# Nanobody mutants against a class I cytochrome c

The target is a class I cytochrome c from Pseudomonadota.

Target sequence: MKLQFLLLACTVASPLALAAPPPVDPAMLELADKSRCLTCHDVDETVRGPAWRDVAKRYRGKPEVEEVLVAKVYEGGGGVWGNDYMSANKRAGIDNIRILVRWILSLP

Starting nanobody, numbered sequentially rather than by an antibody scheme: QLQLVESGGGLVQAGGSLRLSCTASGSTDDMGWFRQGPGKEREFVAVISWSGGYTYYVDSVKGRFTISRDNAKNTLYLQMNSLKSEDTAVYYCAAIRDGGPEFAYWGKGTRVTVSS

Folding the sequences together gives this model.
């Protein structure tokens, strides 16, 4: 009786308190993969570069940041996320880079 | 620390041109121009990467404004052509120095007034 009540309380809290991350757009993941971003980045976890949900949390609502991030992806850079250097990614092209940066900054 | 000083603002007729300058007291990463019109929030205008290889403009100024920089002089420029009354604002120079994507250094601004 009491043990089953505790399990029900945990079940109710789980869906509300620890909601699963929203699904990630597969087309954007494919674009990121083709652009060679996923060697160093992941949506949910830090690899060599920051997790993209952490980038979104830090910078959402700052449209000037979007264009600085596009510049840094295009030309490469290091900075606030640690000592690792992100190599230039000119091959992806500015338009694809902007699409990816806008998508990343929209992540919940 | 890093100081940014804008110059070149003034009164100009609609359709006219102005060139703004911003001298930094030292080297910078990416730089940008922002503006604040009467009763409005500060808005982004343009950005240029540290190398000059990437530029971006908001749609309202695209084709009329040109951002450029001279790193030997630590100077940022904004060439403003075909000015409109909507361009009336205080224009601010801004810079990044630590490699992060946020503009941490700001000038005091230079006023641009476009009369119709």
């Amino acid at each position: 009786m009491k043990l089953q009540f505790l399990l029900l309380a945990c079940t109710v809290a789980s869906p509300l308190a620890l909601a699963a991350p929203p699904p990630v757009d597969p087309a954007m993941l494919e674009l990121a993969d083709k652009s060679r971003c996923l060697t160093c980045h992941d949506v949910d976890e830090t690899v060599r570069g920051p997790a993209w949900r952490d980038v979104a949390k830090r910078y959402r609502g700052k449209p000037e940041v979007e264009e600085v991030l596009v510049a840094k992806v295009y030309e490469g850079g290091g900075g606030v996320w640690g000592n690792d250097y992100m190599s230039a990614n000119k091959r992806a092209g500015i338009d694809n880079i902007r699409i990816l940066v806008r998508w990343i900054l929209s992540l919940p | 620390q890093l100081q940014l000083v804008e110059s070149g603002g003034g009164l100009v007729q609609a359709g006219g041109s102005l060139r703004l300058s911003c001298t930094a007291s030292g080297s910078t990463d990416d730089m940008g121009w922002f503006r604040q019109g009467p009763g409005k929030e500060r808005e982004f205008v343009a950005v240029i990467s540290w190398s000059g290889g990437y530029t971006y403009y908001v749609d309202s100024v695209k084709g009329r404004f040109t951002i450029s920089r001279d790193n030997a002089k630590n100077t940022l420029y904004l060439q403003m052509n075909s000015l409109k009354s909507e361009d009336t604002a205080v224009y601010y120079c801004a810079a990044i120095r630590d490699g992060g994507p946020e503009f941490a250094y700001w000038g005091k601004g230079t006023r641009v007034t476009v009369s119709s």

Every structure and binding effect here is computed, not measured.

## 1. Y54F

Binder Tyr54 hydrogen-bonds to target Glu67 and Arg98 and rests against helical Val70, Ala71 and Ile94. Y54F is a large predicted regression from the starting design. No reliable pose emerges. The hydroxyl's bonds may help seat this particular sequence, which remains the working design.

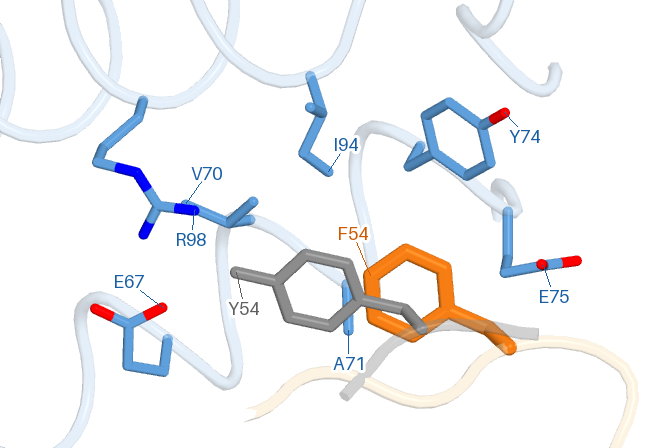
Y54F, with the old side chain gray, the new one orange, and target residues including Glu67, Ile94 and Arg98 blue. Throughout, dashed lines are the polar contacts of just the one model drawn; the text goes by what most predictions agree on, which may be fewer bonds.

## 2. Y54V, E102W, F103Y

Alongside Tyr54, this mutant changes binder Glu102, which touches target Tyr59 and forms a salt bridge with Lys62, and binder Phe103, which lies against target Glu64 and Val68. The modelled complex seems far more loosely bound. Its geometry is uncertain, and no single change can be blamed.

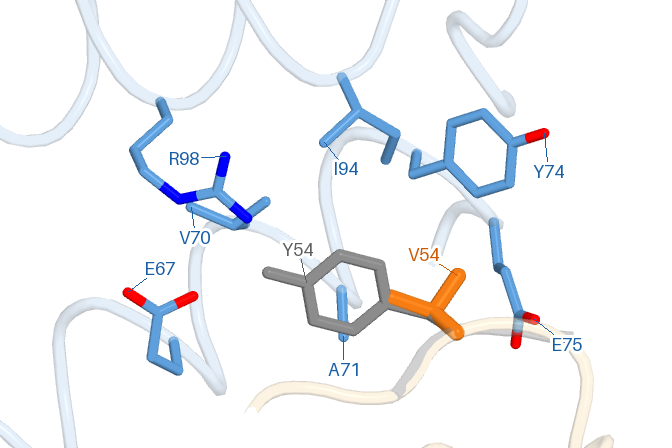
Y54V laid onto the earlier design's pose, near target Val70, Ala71 and Ile94.

## 3. G100E

Binder Gly100 only grazes target Val68, Lys72 and Val80. With G100E in place, predicted engagement is far worse than with the working design. The glutamate cannot be placed reliably, so contacts offer no explanation.

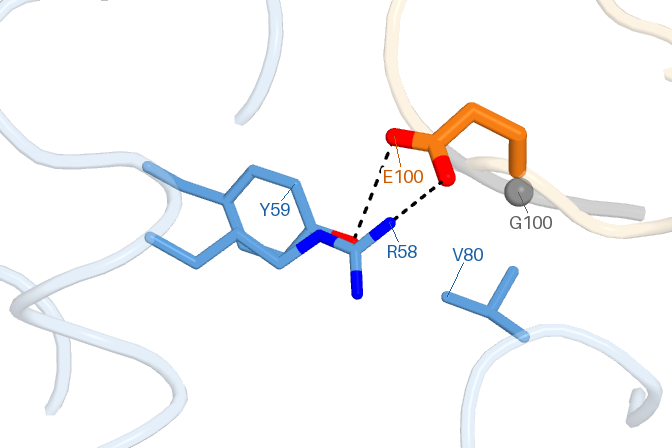
G100E beside target Arg58, Tyr59 and Val80.

## 4. E102M

Binder Glu102 pairs with Lys62 in a target loop and leans on Tyr59. The E102M mutant is predicted to underperform the working design by a wide margin. No dependable pose results. Flexible, neutral methionine may give up the charge pair without supplying enough packing in return.

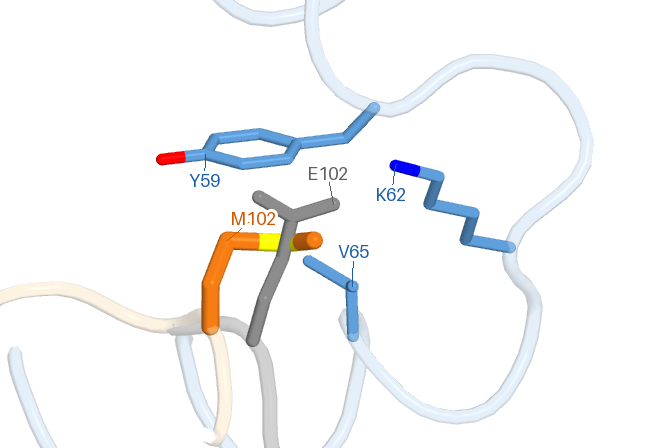
E102M beside target Tyr59, Lys62 and Val65.

## 5. S49N, S51R, P101W

Binder Ser49 and Ser51 hydrogen-bond to target Glu75, while binder Pro101 nestles among target Tyr59, Val65, Val68 and Leu69. This mutant is expected to bind much more loosely than the working design. Its placement is unresolved. Larger side chains may crowd either site, though their effects cannot be separated.

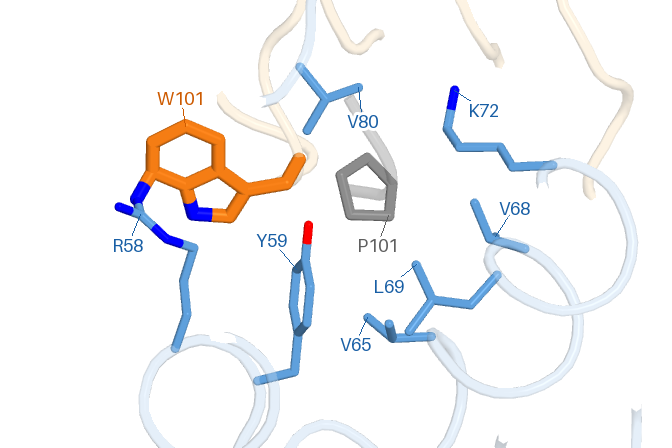
P101W among target Tyr59, Val65, Val68 and Leu69.

## 6. D30A, G53D, G99Y

Binder Asp30 brushes target Val68, Ala71 and Lys72. Binder Gly53 makes a backbone hydrogen bond with target Glu75, and binder Gly99 skims target Lys72, Gly78 and Gly79. The mutant performs worse than the working design in prediction. Without a trustworthy pose, repulsion between the new Asp53 and target Glu75 is only a possibility.

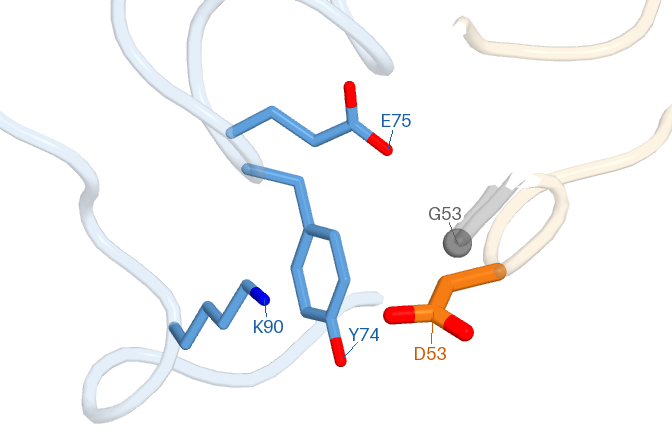
G53D near target Tyr74, Glu75 and Lys90.

## 7. D30Y

Binder Asp30 sits over target Val68, Ala71 and Lys72 on a helix, making little contact. D30Y is a predicted improvement and becomes the working design.

Tyr30 packs against all three. The ring probably covers this largely nonpolar surface better than a short carboxylate. That apparently outweighs losing binder Asp29's salt bridge to target Lys72 and binder Gly53's backbone bond to target Glu75.

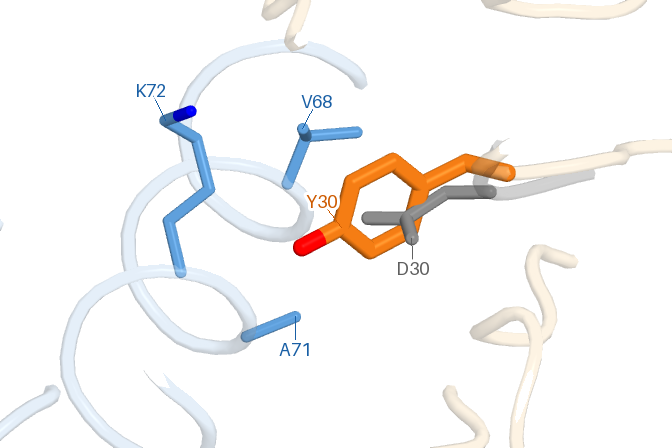
D30Y beside target Val68, Ala71 and Lys72.

## 8. I96V, P101Y, F103H

Binder Ile96, Pro101 and Phe103 all meet target Val68. The proline also touches target Tyr59, Val65 and Leu69, and the phenylalanine touches Glu64. With these changes, the modelled complex seems much more loosely bound. No clear pose forms, perhaps because one hydrophobic patch is disturbed from several sides.

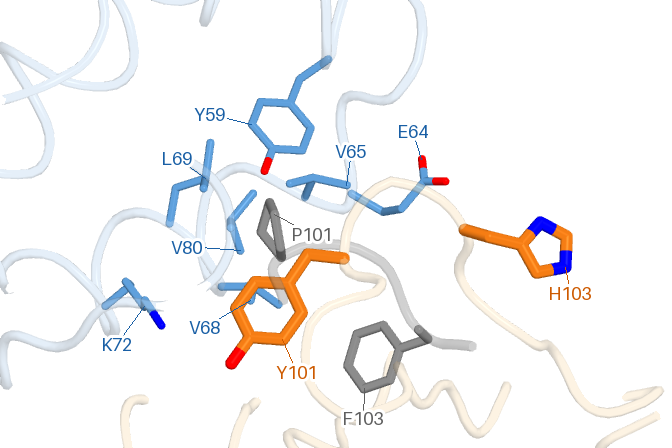
P101Y and F103H near target Tyr59, Glu64 and Val68.

## 9. G53K, G99V, P101L

Binder Gly53 now only grazes target Glu75, binder Gly99 has a backbone hydrogen bond with target Lys72, and binder Pro101 occupies the hydrophobic patch. With these changes in place, predicted engagement is far worse. The pose is unreliable. Every mutant replacing Pro101 fares badly, suggesting its compact ring matters, although none isolates it.

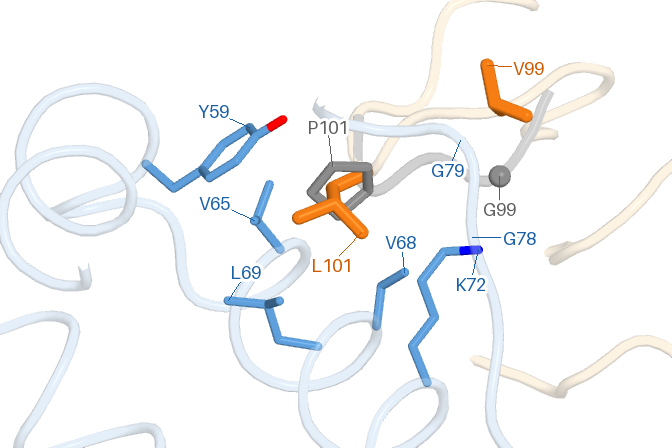
P101L and G99V near target Val65, Val68, Lys72 and Gly79.

## 10. Y54F, D98G, G100E

Binder Tyr54 bonds to target Glu67 and Arg98 and contacts Val70, Ala71 and Ile94. Binder Asp98 and Gly100 scarcely reach target Val80. The mutant is expected to bind more tightly than the working design, and all three changes carry forward.

Phe54 loses the hydroxyl's bonds, keeps the nonpolar contacts and makes a backbone hydrogen bond with target Glu75. Binder Glu100 forms a salt bridge with target Arg58 and a hydrogen bond with Tyr59, while binder Gly98 has no stable contact. Y54F and G100E each hurt the starting design, so context seems decisive. Tyr30 or a more flexible loop at Gly98 might let the glutamate reach its partners.

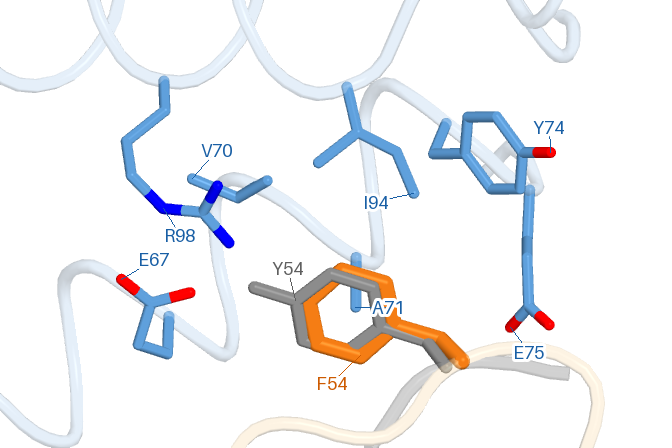
Y54F near target Val70, Ala71, Glu75 and Ile94.

## 11. Y56T

Binder Tyr56 lies against target Glu67 and Arg98, both helical. Y56T performs worse than the working design in prediction. Thr56 still touches Glu67 and hydrogen-bonds to Arg98, but binder Phe44 loses target Glu64. In this setting, the new bond may not repay the ring's lost surface.

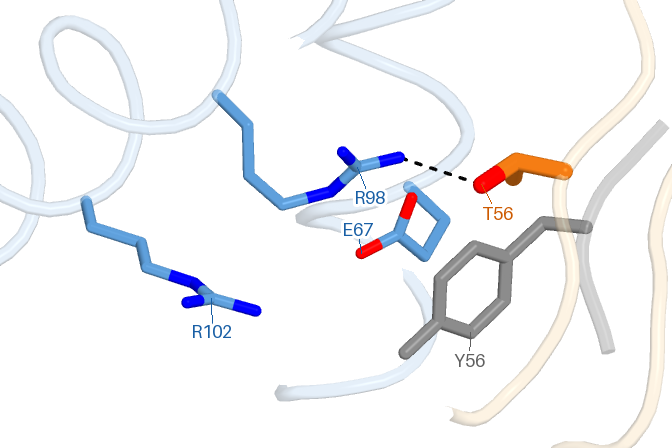
Y56T beside target Glu67, Arg98 and Arg102.

## 12. F54Y, Y56K, F103W

Binder Phe54 covers target Val70, Ala71 and Ile94, binder Tyr56 meets target Glu67 and Arg98, and binder Phe103 meets target Glu64 and Val68. The changes give a large predicted regression from the working design. No credible pose results. Lysine near target Arg98 could be repelled, but its effect is not isolated.

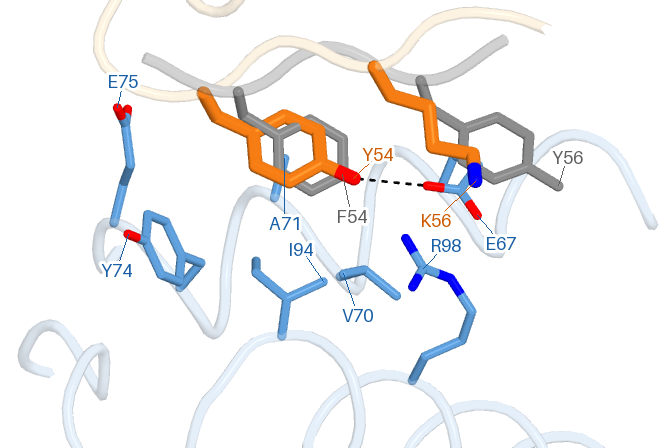
F54Y and Y56K near target Glu67, Ile94 and Arg98.

## 13. T55I, G99P, E102F

Binder Thr55 has no lasting target contact. Binder Gly99 makes its backbone bond with target Lys72, and binder Glu102 pairs with target Lys62 and touches Val65. With these changes, the modelled complex seems more tightly bound, and the mutant becomes the working design.

Pro99 keeps the backbone bond and adds packing against target Gly79 and Val80. Binder Phe102 gives up the salt bridge and lies on target Tyr59 and Val65, while binder Ile55 stays unengaged. Proline may stiffen the loop and phenylalanine may extend the hydrophobic contact, but the credit cannot be divided.

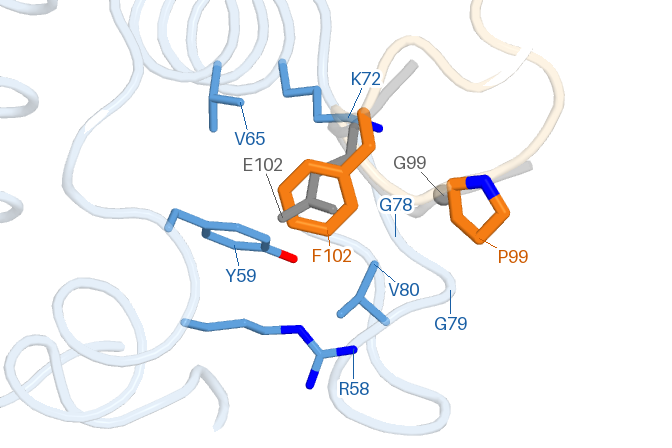
G99P and E102F near target Tyr59, Val65, Lys72 and Gly79.

## 14. Y56T, I96V, F103W

Binder Tyr56 rests on target Glu67 and Arg98. Binder Ile96 and Phe103 share target Val68, with the phenylalanine also reaching Glu64. With these changes in place, predicted engagement is better, and all three are kept.

Trp103 retains the packing and hydrogen-bonds to the backbone of target Glu64, which a phenylalanine side chain cannot do. Binder Thr56 bonds to target Glu67 and touches Ile94, while binder Val96 only grazes target Val68. Since Y56T alone was unfavorable, its companions probably offset it or alter how it sits.

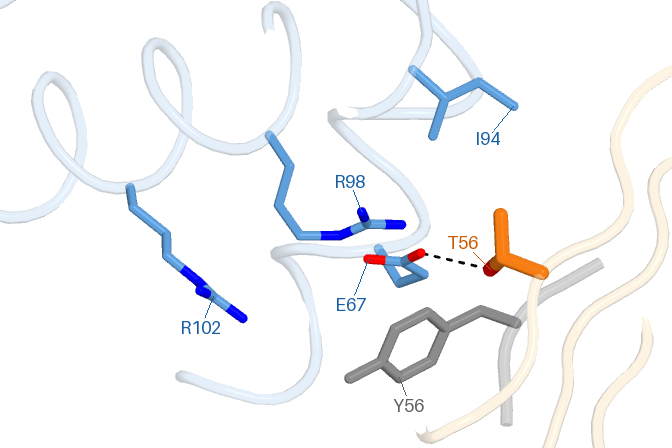
Y56T beside target Glu67, Ile94 and Arg98.

## 15. Y30F, S51G, F102S

Binder Tyr30 covers target Val68 and Ala71, binder Ser51 bonds to target Glu75, and binder Phe102 contacts target Tyr59, Lys62 and Val65. This mutant is predicted to underperform the working design. Phe30 preserves the packing, but Gly51 and Ser102 hold no steady contacts, making those two changes the likelier causes.

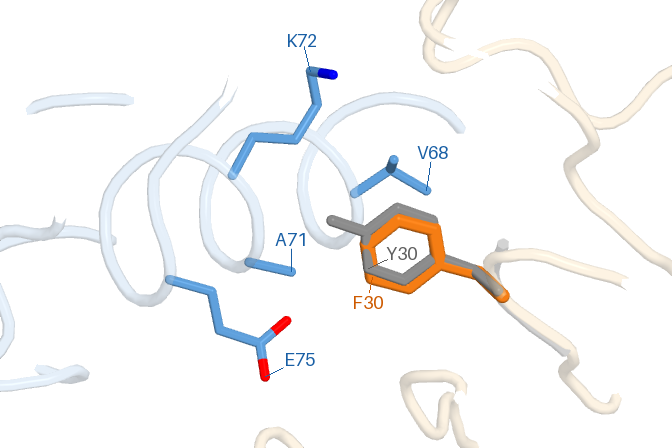
Y30F near target Val68, Ala71, Lys72 and Glu75.

## 16. P99Y

Binder Pro99 has a backbone bond with target Lys72 and rests against Gly79 in a target loop. P99Y is expected to bind more loosely than the working design. Tyr99 keeps both interactions, so contacts do not explain the loss. Proline's restraint on the binder loop may be what is missing.

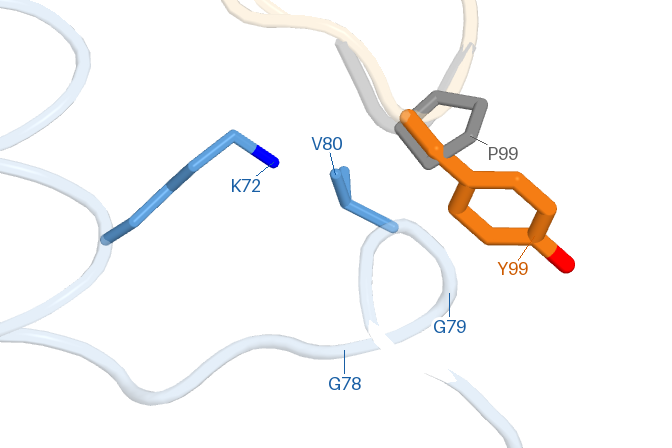
P99Y beside target Lys72, Gly78, Gly79 and Val80.

## 17. Y30W, E100D, W103F

Binder Tyr30 lies on target Val68 and Ala71, binder Glu100 engages target Arg58, Tyr59 and Val80, and binder Trp103 holds target Glu64 and Val68. In prediction, the mutant performs far worse than the working design.

Asp100 keeps the same partners and Trp30 adds target Glu67, but Phe103 loses the backbone bond and target Val68. Binder Ser49 and Ser51 both lose their bonds to target Glu75. The altered side chains may shift the whole binder enough to break these anchors.

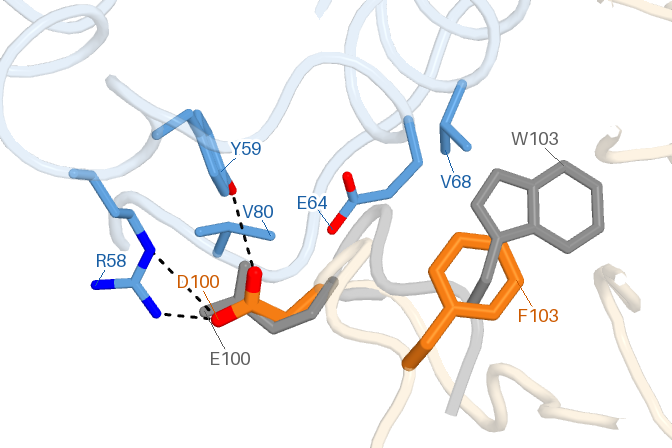
E100D and W103F near target Arg58, Tyr59, Glu64 and Val68.

## The best design

Mutant 14 is the best overall, carrying D30Y, Y54F, T55I, Y56T, I96V, D98G, G99P, G100E, E102F and F103W. Its predicted binding is far better than the start's, with moderate confidence in the modelled interface.

Final sequence: QLQLVESGGGLVQAGGSLRLSCTASGSTDYMGWFRQGPGKEREFVAVISWSGGFITYVDSVKGRFTISRDNAKNTLYLQMNSLKSEDTAVYYCAAVRGPEPFWAYWGKGTRVTVSS

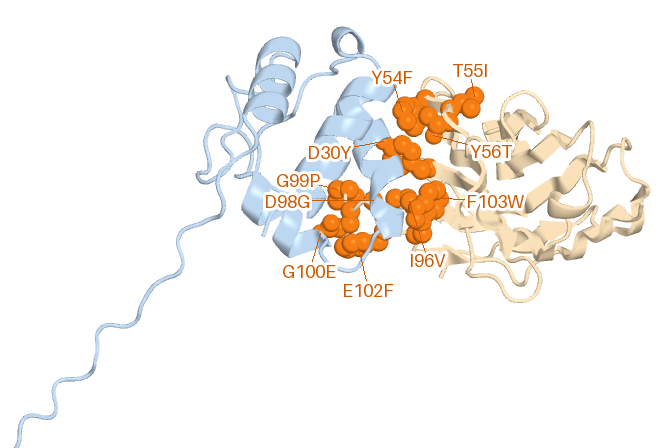
The whole final complex, target pale blue and binder pale orange, with side chains that differ from the start as orange spheres.

## What this target wants

The predictions favor nonpolar rings along the target's helical surface. Binder Pro101 and Phe102 cover target Tyr59 and Val65, binder Tyr30 covers target Val68 and Ala71, and binder Phe54 reaches target Val70, Tyr74 and Ile94. Binder Trp103 combines packing with a bond to the target Glu64 backbone. Only Tyr30 shows its benefit as a single change.

Around this core, the models favor small hydroxyl side chains at binder positions 49 and 51 for target Glu75, an acid at binder 100 for target Arg58 and Tyr59, and proline at binder 99 beside the target loop. Binder Phe54, Thr56 and Glu100 appear in improvements only with other changes, so they are best kept with their companions.

The predictions argue against tyrosine at binder 99 and, less certainly because the changes come in groups, against bulkier replacements for Pro101, charges at 53, lysine at 56, serine at 102, and anything that pulls the binder's serines away from target Glu75.